# Side-chain substitutions in a minibinder against a bacterial ABC transporter substrate-binding protein

The target was a bacterial ABC transporter substrate-binding protein.

Target sequence: MTAAARVLRVGSALPDPPFEFRDGGAPAGFDVEFTRAVAQVLGVEWALVPYRGTDFNGIFDALADGEFDCIASGTTVTPQRRTRADFCAPYLVSGQSLAVDTSRHPGVRGVDDLGGLTVGVQHGNTSQPIVERLVAEGRAGAIRVYAYDRIGQALDDLSSGGCDAVMKLAPVLTWLARDRSHVEVVERGISREEIAVAVRTGDHALRERIESAQRTLAADGTLDRLRSKWLGIGEPKGGSL

Starting binder sequence: GKPPDSFVFDRRAIDIFREVANEYMSDEEFSANFAELMNDLRSDLLAMEGEEAVSDLGDLTEEQLRKLFRKFFDKHYG

Predicted structure:
Amino acid sequence: MTAAARVLRVGSALPDPPFEFRDGGAPAGFDVEFTRAVAQVLGVEWALVPYRGTDFNGIFDALADGEFDCIASGTTVTPQRRTRADFCAPYLVSGQSLAVDTSRHPGVRGVDDLGGLTVGVQHGNTSQPIVERLVAEGRAGAIRVYAYDRIGQALDDLSSGGCDAVMKLAPVLTWLARDRSHVEVVERGISREEIAVAVRTGDHALRERIESAQRTLAADGTLDRLRSKWLGIGEPKGGSL
Amino acid sequence: GKPPDSFVFDRRAIDIFREVANEYMSDEEFSANFAELMNDLRSDLLAMEGEEAVSDLGDLTEEQLRKLFRKFFDKHYG
């Protein structure tokens, strides 16, 4: 976004509720409302630009190519991702969690109970290397890697037997489990993950403007309200969701 | 055919992948690059179409896995 630009173009990989999804065709979720509020503080228009790749990490190539000005997509800051984008200050701390169908797996309470089991992840998510290591160490039986936009199928597979557990950020699994009988989040805090807006590498002006708007929204209570609305009650102090 | 919506990868497949990788790099290089190599392999597997598409590596024999992994390494390191 240049000084002459009137639109903050936000790249997001949908669906990823409660962060970003479509509700009756309209964009909804934490990242949508948060970045819309950022645009309002900055005095600019807001636009969502969907990323449609099967590997989440392709969103950083789209950012570099100028398809949008920033990424807000439940995006964990990692050293690898820092080589591909600059990150604003985190607006959320979360962590990987584990869901199972408790009618199929009443004894699975966490990662220590995954022996011989197939664990589902989305391609490009930070859960993927965690589960790959569990499989390599013999602590899980297999990994099933889903195209990014197939998180709904991964949750359905918990009950149908296509996988035995799913690892994903806790807010997403909590949201998706609410309408699925016997699907429960059985472990949280498997990792500690800082979630932040990404801007194109070297775009210090935009990063600083977004961070300033973010501080305003934290100070006026907007961030706390959005966390309560979309992520539930009582954001843990320094903990994960 | 169509690309699969998912694929499955187990410890047997990882062990064979490591063995094939050692034909192209040291075991230390494999270990240091494991996450990147797995990411590249997943991308190749998800991009495969038609009769070459594989959704469950557990369905392949050891010979089939080695052939698949050598094709991967020849593509990226050949």
């Amino acid at each position: 976004m240049t000084a002459a630009a009137r639109v903050l173009r936000v790249g997001s990989a949908l669906p990823d509720p409660p962060f970003e999804f479509r509700d009756g065709g309209a964009p909804a979720g934490f990242d949508v409302e948060f970045t819309r509020a950022v645009a309002q503080v900055l005095g600019v228009e807001w636009a969502l630009v969907p990323y449609r790749g099967t590997d989440f990490n392709g969103i950083f190539d789209a950012l570099a190519d100028g398809e949008f000005d920033c990424i807000a997509s439940g995006t964990t800051v990692t050293p690898q991702r820092r080589t591909r984008a600059d990150f604003c200050a985190p607006y959320l701390v979360s962590g990987q969690s584990l869901a199972v169908d408790t009618s199929r797996h009443p004894g699975v309470r966490g990662v220590d109970d995954l022996g011989g089991l197939t664990v589902g992840v989305q391609h490009g998510n930070t859960s993927q290397p965690i589960v790959e290591r569990l499989v390599a160490e013999g602590r899980a039986g297999a990994i099933r890697v889903y195209a990014y936009d197939r998180i709904g199928q991964a949750l359905d597979d918990l009950s149908s037997g296509g996988c035995d557990a799913v690892m994903k950020l806790a807010p997403v699994l909590t949201w998706l489990a609410r309408d699925r009988s016997h699907v429960e989040v059985v472990e949280r805090g498997i990792s500690r993950e800082e979630i932040a807006v990404a801007v194109r590498t070297g775009d210090h002006a935009l990063r600083e403007r977004i961070e300033s708007a973010q501080r305003t929204l934290a100070a006026d209570g907007t961030l706390d309200r959005l966390r309560s609305k979309w992520l539930g009650i009582g954001e843990p102090k320094g903990g994960s969701l | 055919g169509k690309p699969p919506d998912s694929f499955v990868f187990d410890r047997r497949a990882i062990d064979i992948f490591r063995e094939v990788a050692n034909e192209y790099m040291s075991d230390e290089e494999f270990s240091a690059n494991f996450a990147e190599l797995m990411n590249d392999l997943r991308s190749d597997l998800l991009a495969m179409e038609g009769e070459e598409a594989v959704s469950d590596l557990g369905d392949l024999t050891e010979e089939q896995l080695r052939k698949l992994f050598r094709k991967f390494f020849d593509k990226h390191y050949g």

All structures and binding changes described here were predicted by computation, not measured.

## Step 1: S6E

S6E, compared with the starting design, was predicted to reduce affinity for the target. In the binder's strand, Ser6 had hydrogen-bonded to target Arg144 and rested against it and Tyr146. Glutamate might have paired with that arginine, but the variant could not be placed reliably, leaving the loss unexplained.

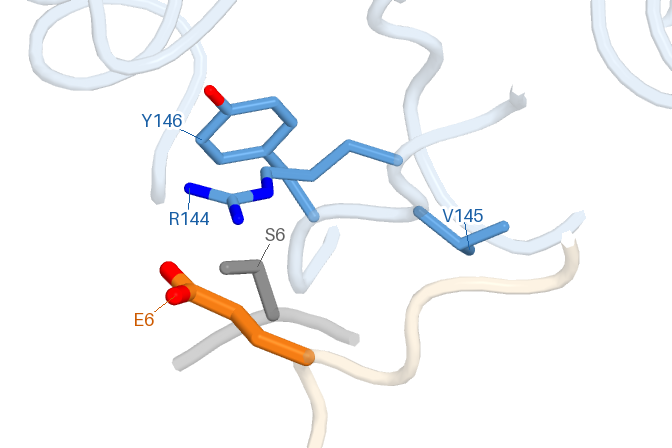
S6E near target Arg144, Val145 and Tyr146, with the old side chain in gray, the new one in orange and target residues in blue. Throughout, dashed lines are the polar contacts of just the one model drawn; a bond that most other predictions lack is treated as absent in the text.

## Step 2: S6Y

With S6Y in place, the binder was predicted to bind about as before. Tyrosine retained a hydroxyl on a much larger side chain, but the pose was too uncertain to show whether it replaced serine's contacts. Ser6 was kept.

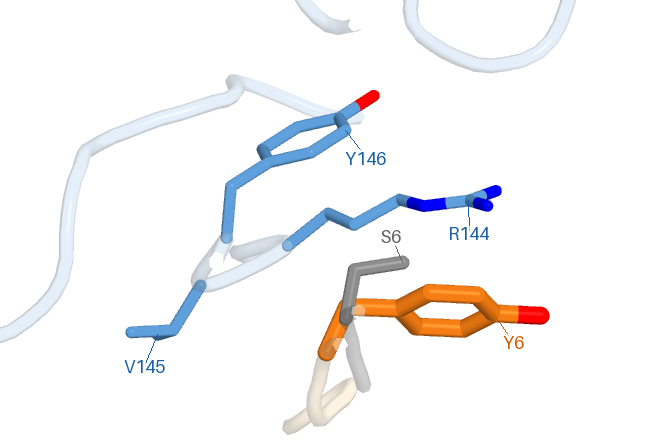
S6Y near target Arg144, Val145 and Tyr146.

## Step 3: V8D

In the prediction, V8D seemed to hurt binding. Binder Val8 had lain against target Arg144, and no dependable pose emerged with aspartate. Valine favors strands and can cover the aliphatic part of an arginine, which may have mattered more than a complementary charge. The substitution was dropped.

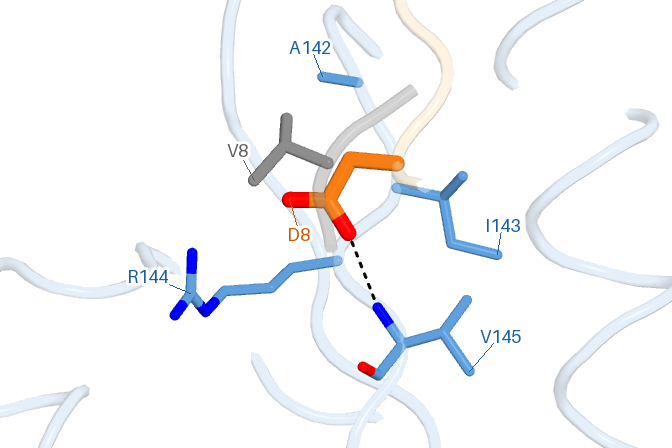
V8D beside target Ala142, Ile143, Arg144 and Val145.

## Step 4: F34L

When it came to F34L, modelled binding got worse. Phe34, in the binder's second helix, had only grazed target Glu132 and Ala136, and the variant's placement was uncertain. Such light contact hardly explained the loss, although the ring may have supported the binder's own fold. Phe34 stayed.

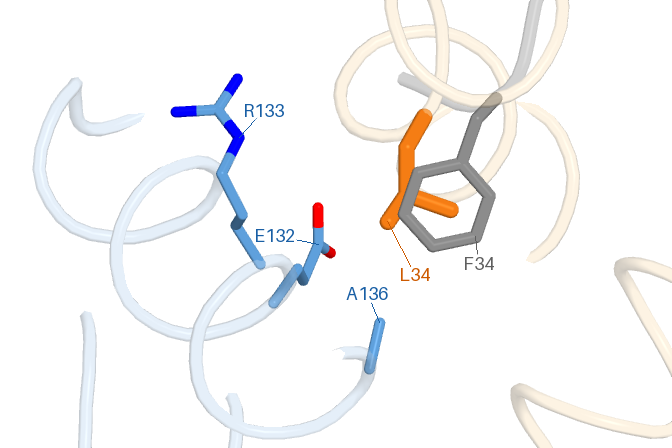
F34L near target Glu132, Arg133 and Ala136.

## Step 5: R11I

R11I, compared with the running best, was predicted to lower affinity. Arg11, in the binder's first helix, had leaned on target Val135, whereas isoleucine gave no trustworthy pose. Arginine was retained; its reach or polar tip may have been useful even beside a nonpolar residue.

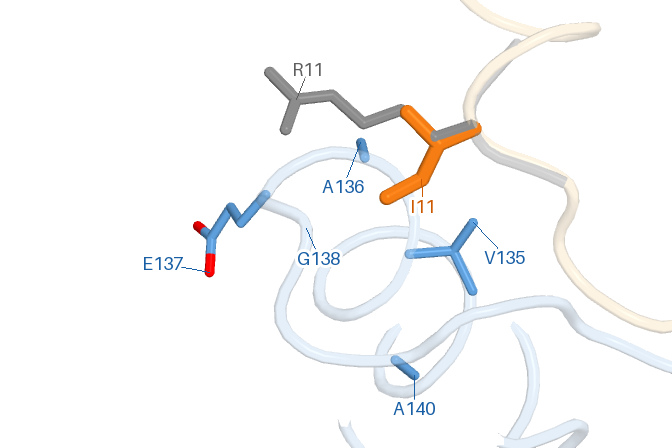
R11I laid onto the earlier design's pose, near target Val135, Ala136 and Gly138.

## Step 6: L46S

Once L46S was introduced, the binder was expected to hold the target much as before. Leu46, in the second helix, had touched target His123, while the shorter serine made no consistent contact. That interaction appeared dispensable in this background, but without a gain, leucine remained.

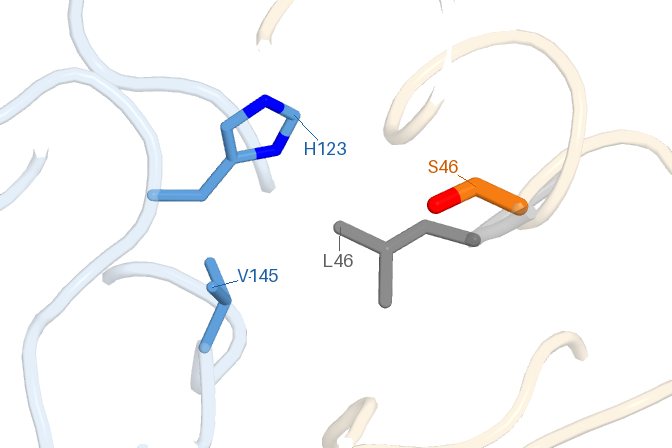
L46S near target His123 and Val145.

## Step 7: F7Y

F7Y seemed neutral for predicted binding. This binder strand position kept its backbone hydrogen bond to target Val145 but lost its packing against that residue, suggesting that the ring's contact contributed little. Tyrosine was not carried forward.

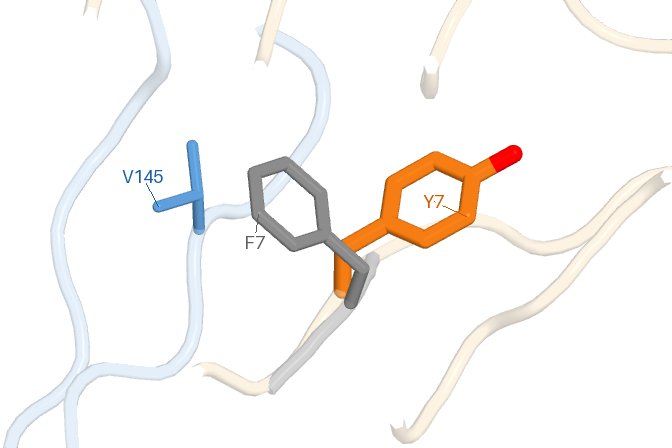
F7Y beside target Val145.

## Step 8: I14T

With I14T, computed binding to the target weakened. Ile14, in the binder's first helix, had covered target Val135 and Ala136. The variant had no reliable pose, but a smaller, more polar threonine plausibly suited this hydrophobic patch less well. Ile14 was kept.

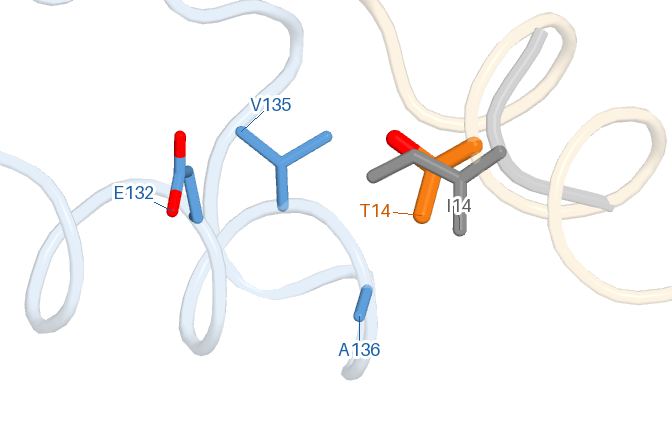
I14T near target Glu132, Val135 and Ala136.

## Step 9: D5E

D5E, set against the running best, was predicted to preserve affinity. In this binder loop, either acid formed a salt bridge with target Arg150 and a backbone hydrogen bond with Ala147. The flexible arginine presumably accommodated the extra methylene group. Asp5 stayed in place.

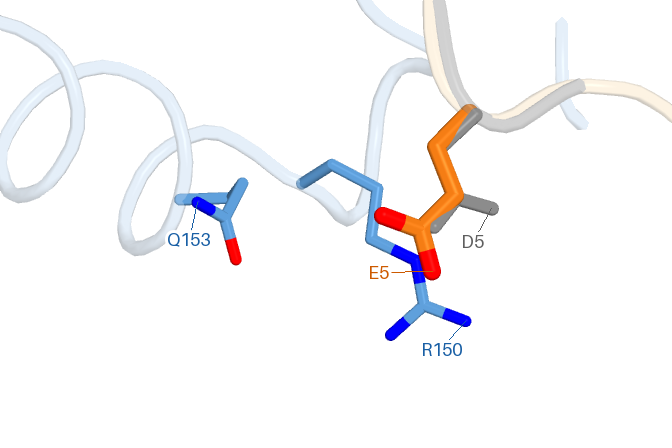
D5E near target Arg150 and Gln153.

## Step 10: F9G

Carrying F9G, the binder was predicted to bind more loosely. Phe9, in its strand, had shared a backbone hydrogen bond with target Ile143, and the variant could not be positioned with confidence. Glycine can make the same bond, but its flexibility and missing side chain may have destabilized the strand. It was not adopted.

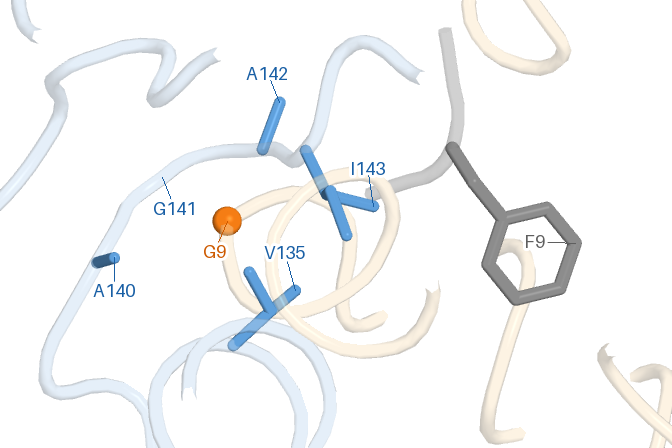
F9G laid onto the earlier design's pose, near target Val135, Ala142 and Ile143.

## Step 11: F9N

F9N appeared to harm modelled binding. The pose was again uncertain, so the fate of the backbone bond to target Ile143 was unknown. Asparagine is polar and, like glycine, a poor strand former, which suggested a need for a hydrophobic, strand-favoring residue. The running best was unchanged.

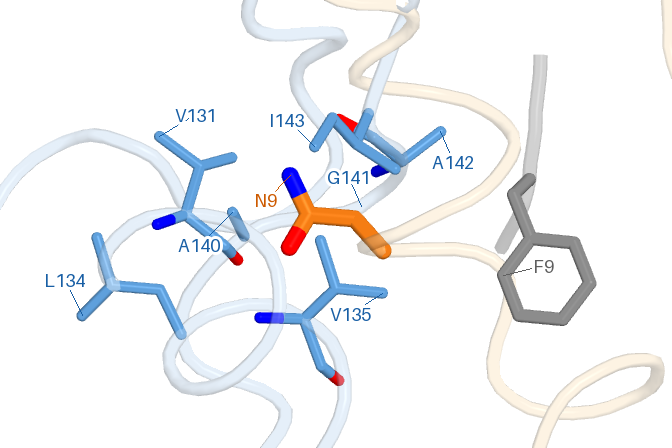
F9N laid onto the earlier design's pose, near target Val131, Val135 and Ile143.

## Step 12: M38K

In the case of M38K, predicted binding declined. Met38, in the binder's second helix, had rested on target Glu132. Lysine offered an opposite charge but yielded no dependable pose, perhaps because this position relied on nonpolar packing. The starting design remained the running best.

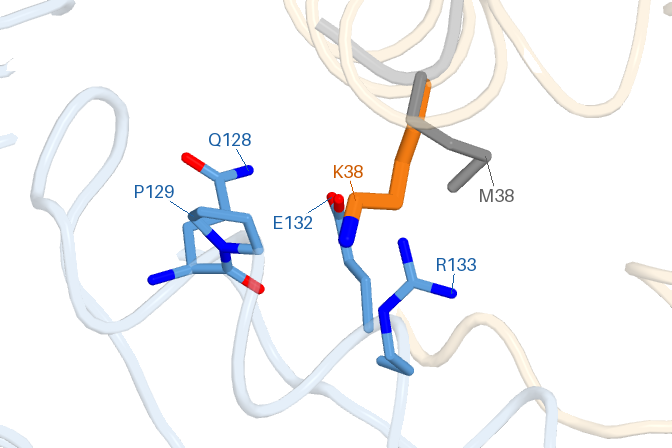
M38K laid onto the earlier design's pose, near target Gln128, Pro129, Glu132 and Arg133.

## Step 13: F7I

F7I, compared with the running best, was predicted to enhance affinity. Isoleucine kept the backbone hydrogen bond to target Val145 without the ring's packing. Elsewhere, binder Phe9 now touched Val145, and binder Asn39 and Ser43 gained hydrogen bonds to target Asp55. A smaller, β-branched residue may have steadied the strand and let neighboring parts settle closer. This variant became the running best.

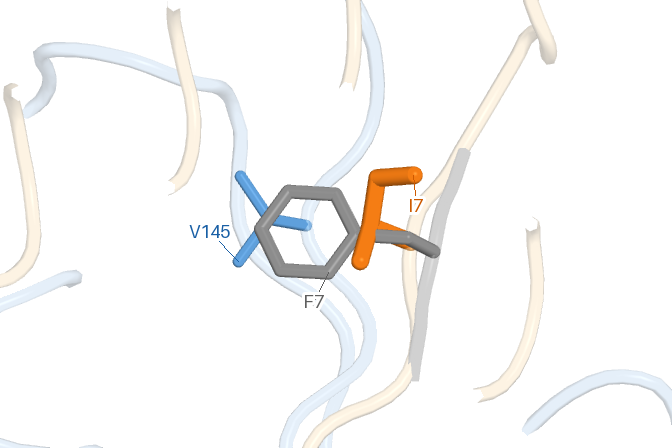
F7I beside target Val145.

## Step 14: F9I

Once F9I was added, the binder was predicted to bind far more tightly. Phe9 had packed against target Ile143 and Val145, whereas Ile9 retained only the backbone hydrogen bond to Ile143, so the contacts alone did not explain the gain. Taken with the glycine and asparagine variants, the result suggested that a compact, hydrophobic, β-branched residue best supported strand pairing. F9I was carried forward with F7I.

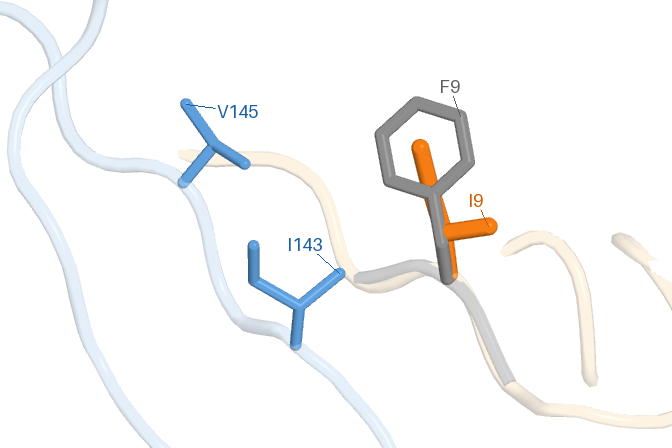
F9I beside target Ile143 and Val145.

## Step 15: R42V

R42V seemed to help predicted binding greatly. Arg42, in the binder's second helix, had formed a salt bridge with target Glu132, hydrogen-bonded to Gln128 and touched Val145. Valine gave up the polar interactions and sat against target His123 and Val145, while binder Leu46 gained contact with target Ala147. A short nonpolar side chain probably allowed a closer fit without the cost of partly burying a charge. R42V joined the running best.

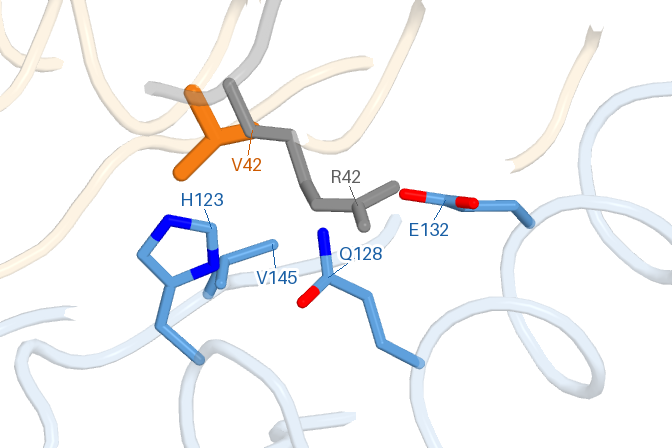
R42V among target His123, Gln128, Glu132 and Val145.

## Step 16: D5N

As for D5N, computed binding stayed about where it was. Asparagine replaced the salt bridge to target Arg150 with a hydrogen bond and kept the backbone bond to Ala147. Binder Arg11 also gained contact with target Val135, and binder Asn39 a hydrogen bond to target Asn57. The charge thus appeared inessential, although Asp5 was retained.

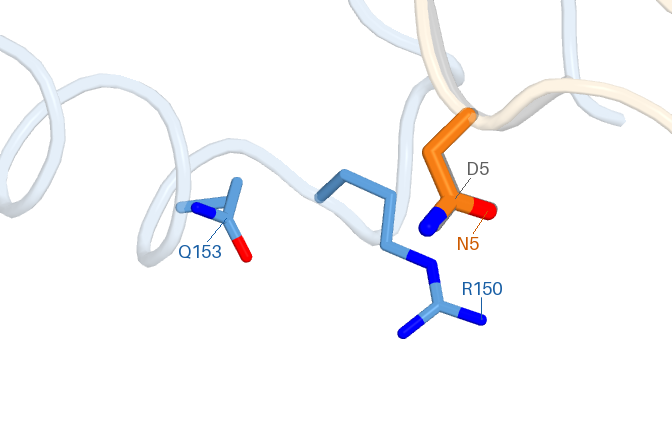
D5N near target Arg150 and Gln153.

## Step 17: I7V

I7V, relative to the running best, was predicted to maintain affinity. The backbone hydrogen bond to target Val145 persisted. Both side chains are β-branched, so shape and strand preference probably mattered more than isoleucine's extra carbon. Ile7 stayed.

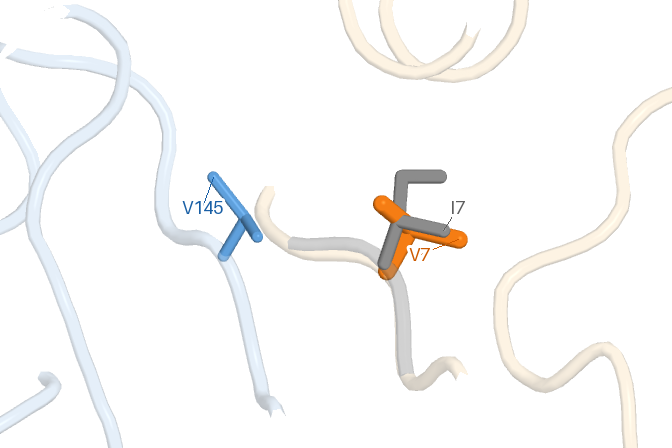
I7V beside target Val145.

## Step 18: V42I

With V42I introduced, the binder was expected to bind much as it had. Isoleucine, like valine, lay against target His123 and Val145, suggesting room for a slightly larger aliphatic group. Binder Asn39 gained hydrogen bonds to target His123 and Gln128 without evident benefit, and Val42 was kept.

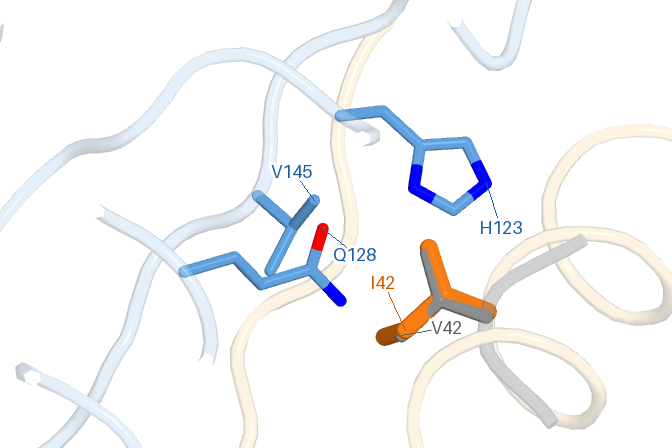
V42I near target His123, Gln128 and Val145.

## The design carrying F7I, F9I and R42V

The best design overall combined F7I, F9I and R42V. It was predicted to bind far better than the starting design, and its interface was modelled with confidence.

Final binder sequence: GKPPDSIVIDRRAIDIFREVANEYMSDEEFSANFAELMNDLVSDLLAMEGEEAVSDLGDLTEEQLRKLFRKFFDKHYG

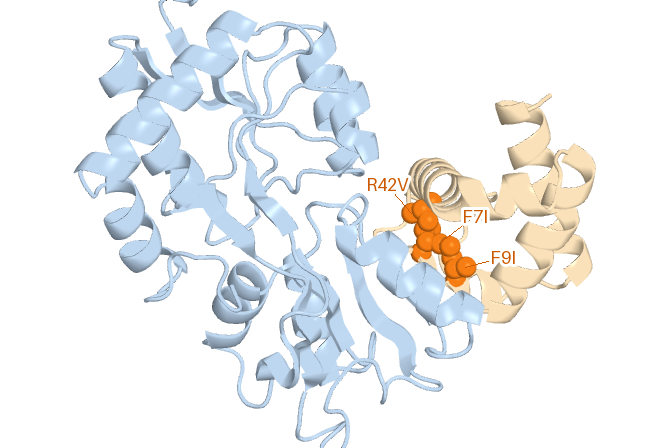
The whole final complex, with the target in pale blue, the binder in pale orange and the side chains changed by F7I, F9I and R42V as orange spheres.

## What the predictions favored

The predictions favored a binder strand paired with the target's strand, with positions 7 and 9 making backbone hydrogen bonds to target Val145 and Ile143, respectively. Both did best with β-branched hydrophobic side chains: isoleucine or valine at 7, and isoleucine at 9. Alongside them, binder Ser6 and Val8 met target Arg144, while position 5 engaged target Arg150 about equally well as aspartate, glutamate or asparagine.

In the binder's helices, position 42 favored valine or isoleucine against target His123 and Val145. Nonpolar Ile14, Phe34 and Met38 covered the target helix around Glu132, Val135 and Ala136, and binder Arg11 reached the Ala136 backbone in the final model. Binder Asn39 and Ser43 hydrogen-bonded to target Asp55, although neither was varied, and Leu46 tolerated serine in the starting background.

The choices to avoid were glutamate at 6, aspartate at 8, glycine or asparagine at 9, isoleucine at 11, threonine at 14, leucine at 34 and lysine at 38, although uncertain poses left the reasons tentative. Aromatic rings at 7 and 9 and arginine at 42 also fell short of compact aliphatic residues. Overall, the predictions favored strand pairing and close nonpolar packing over charges placed beside oppositely charged target residues.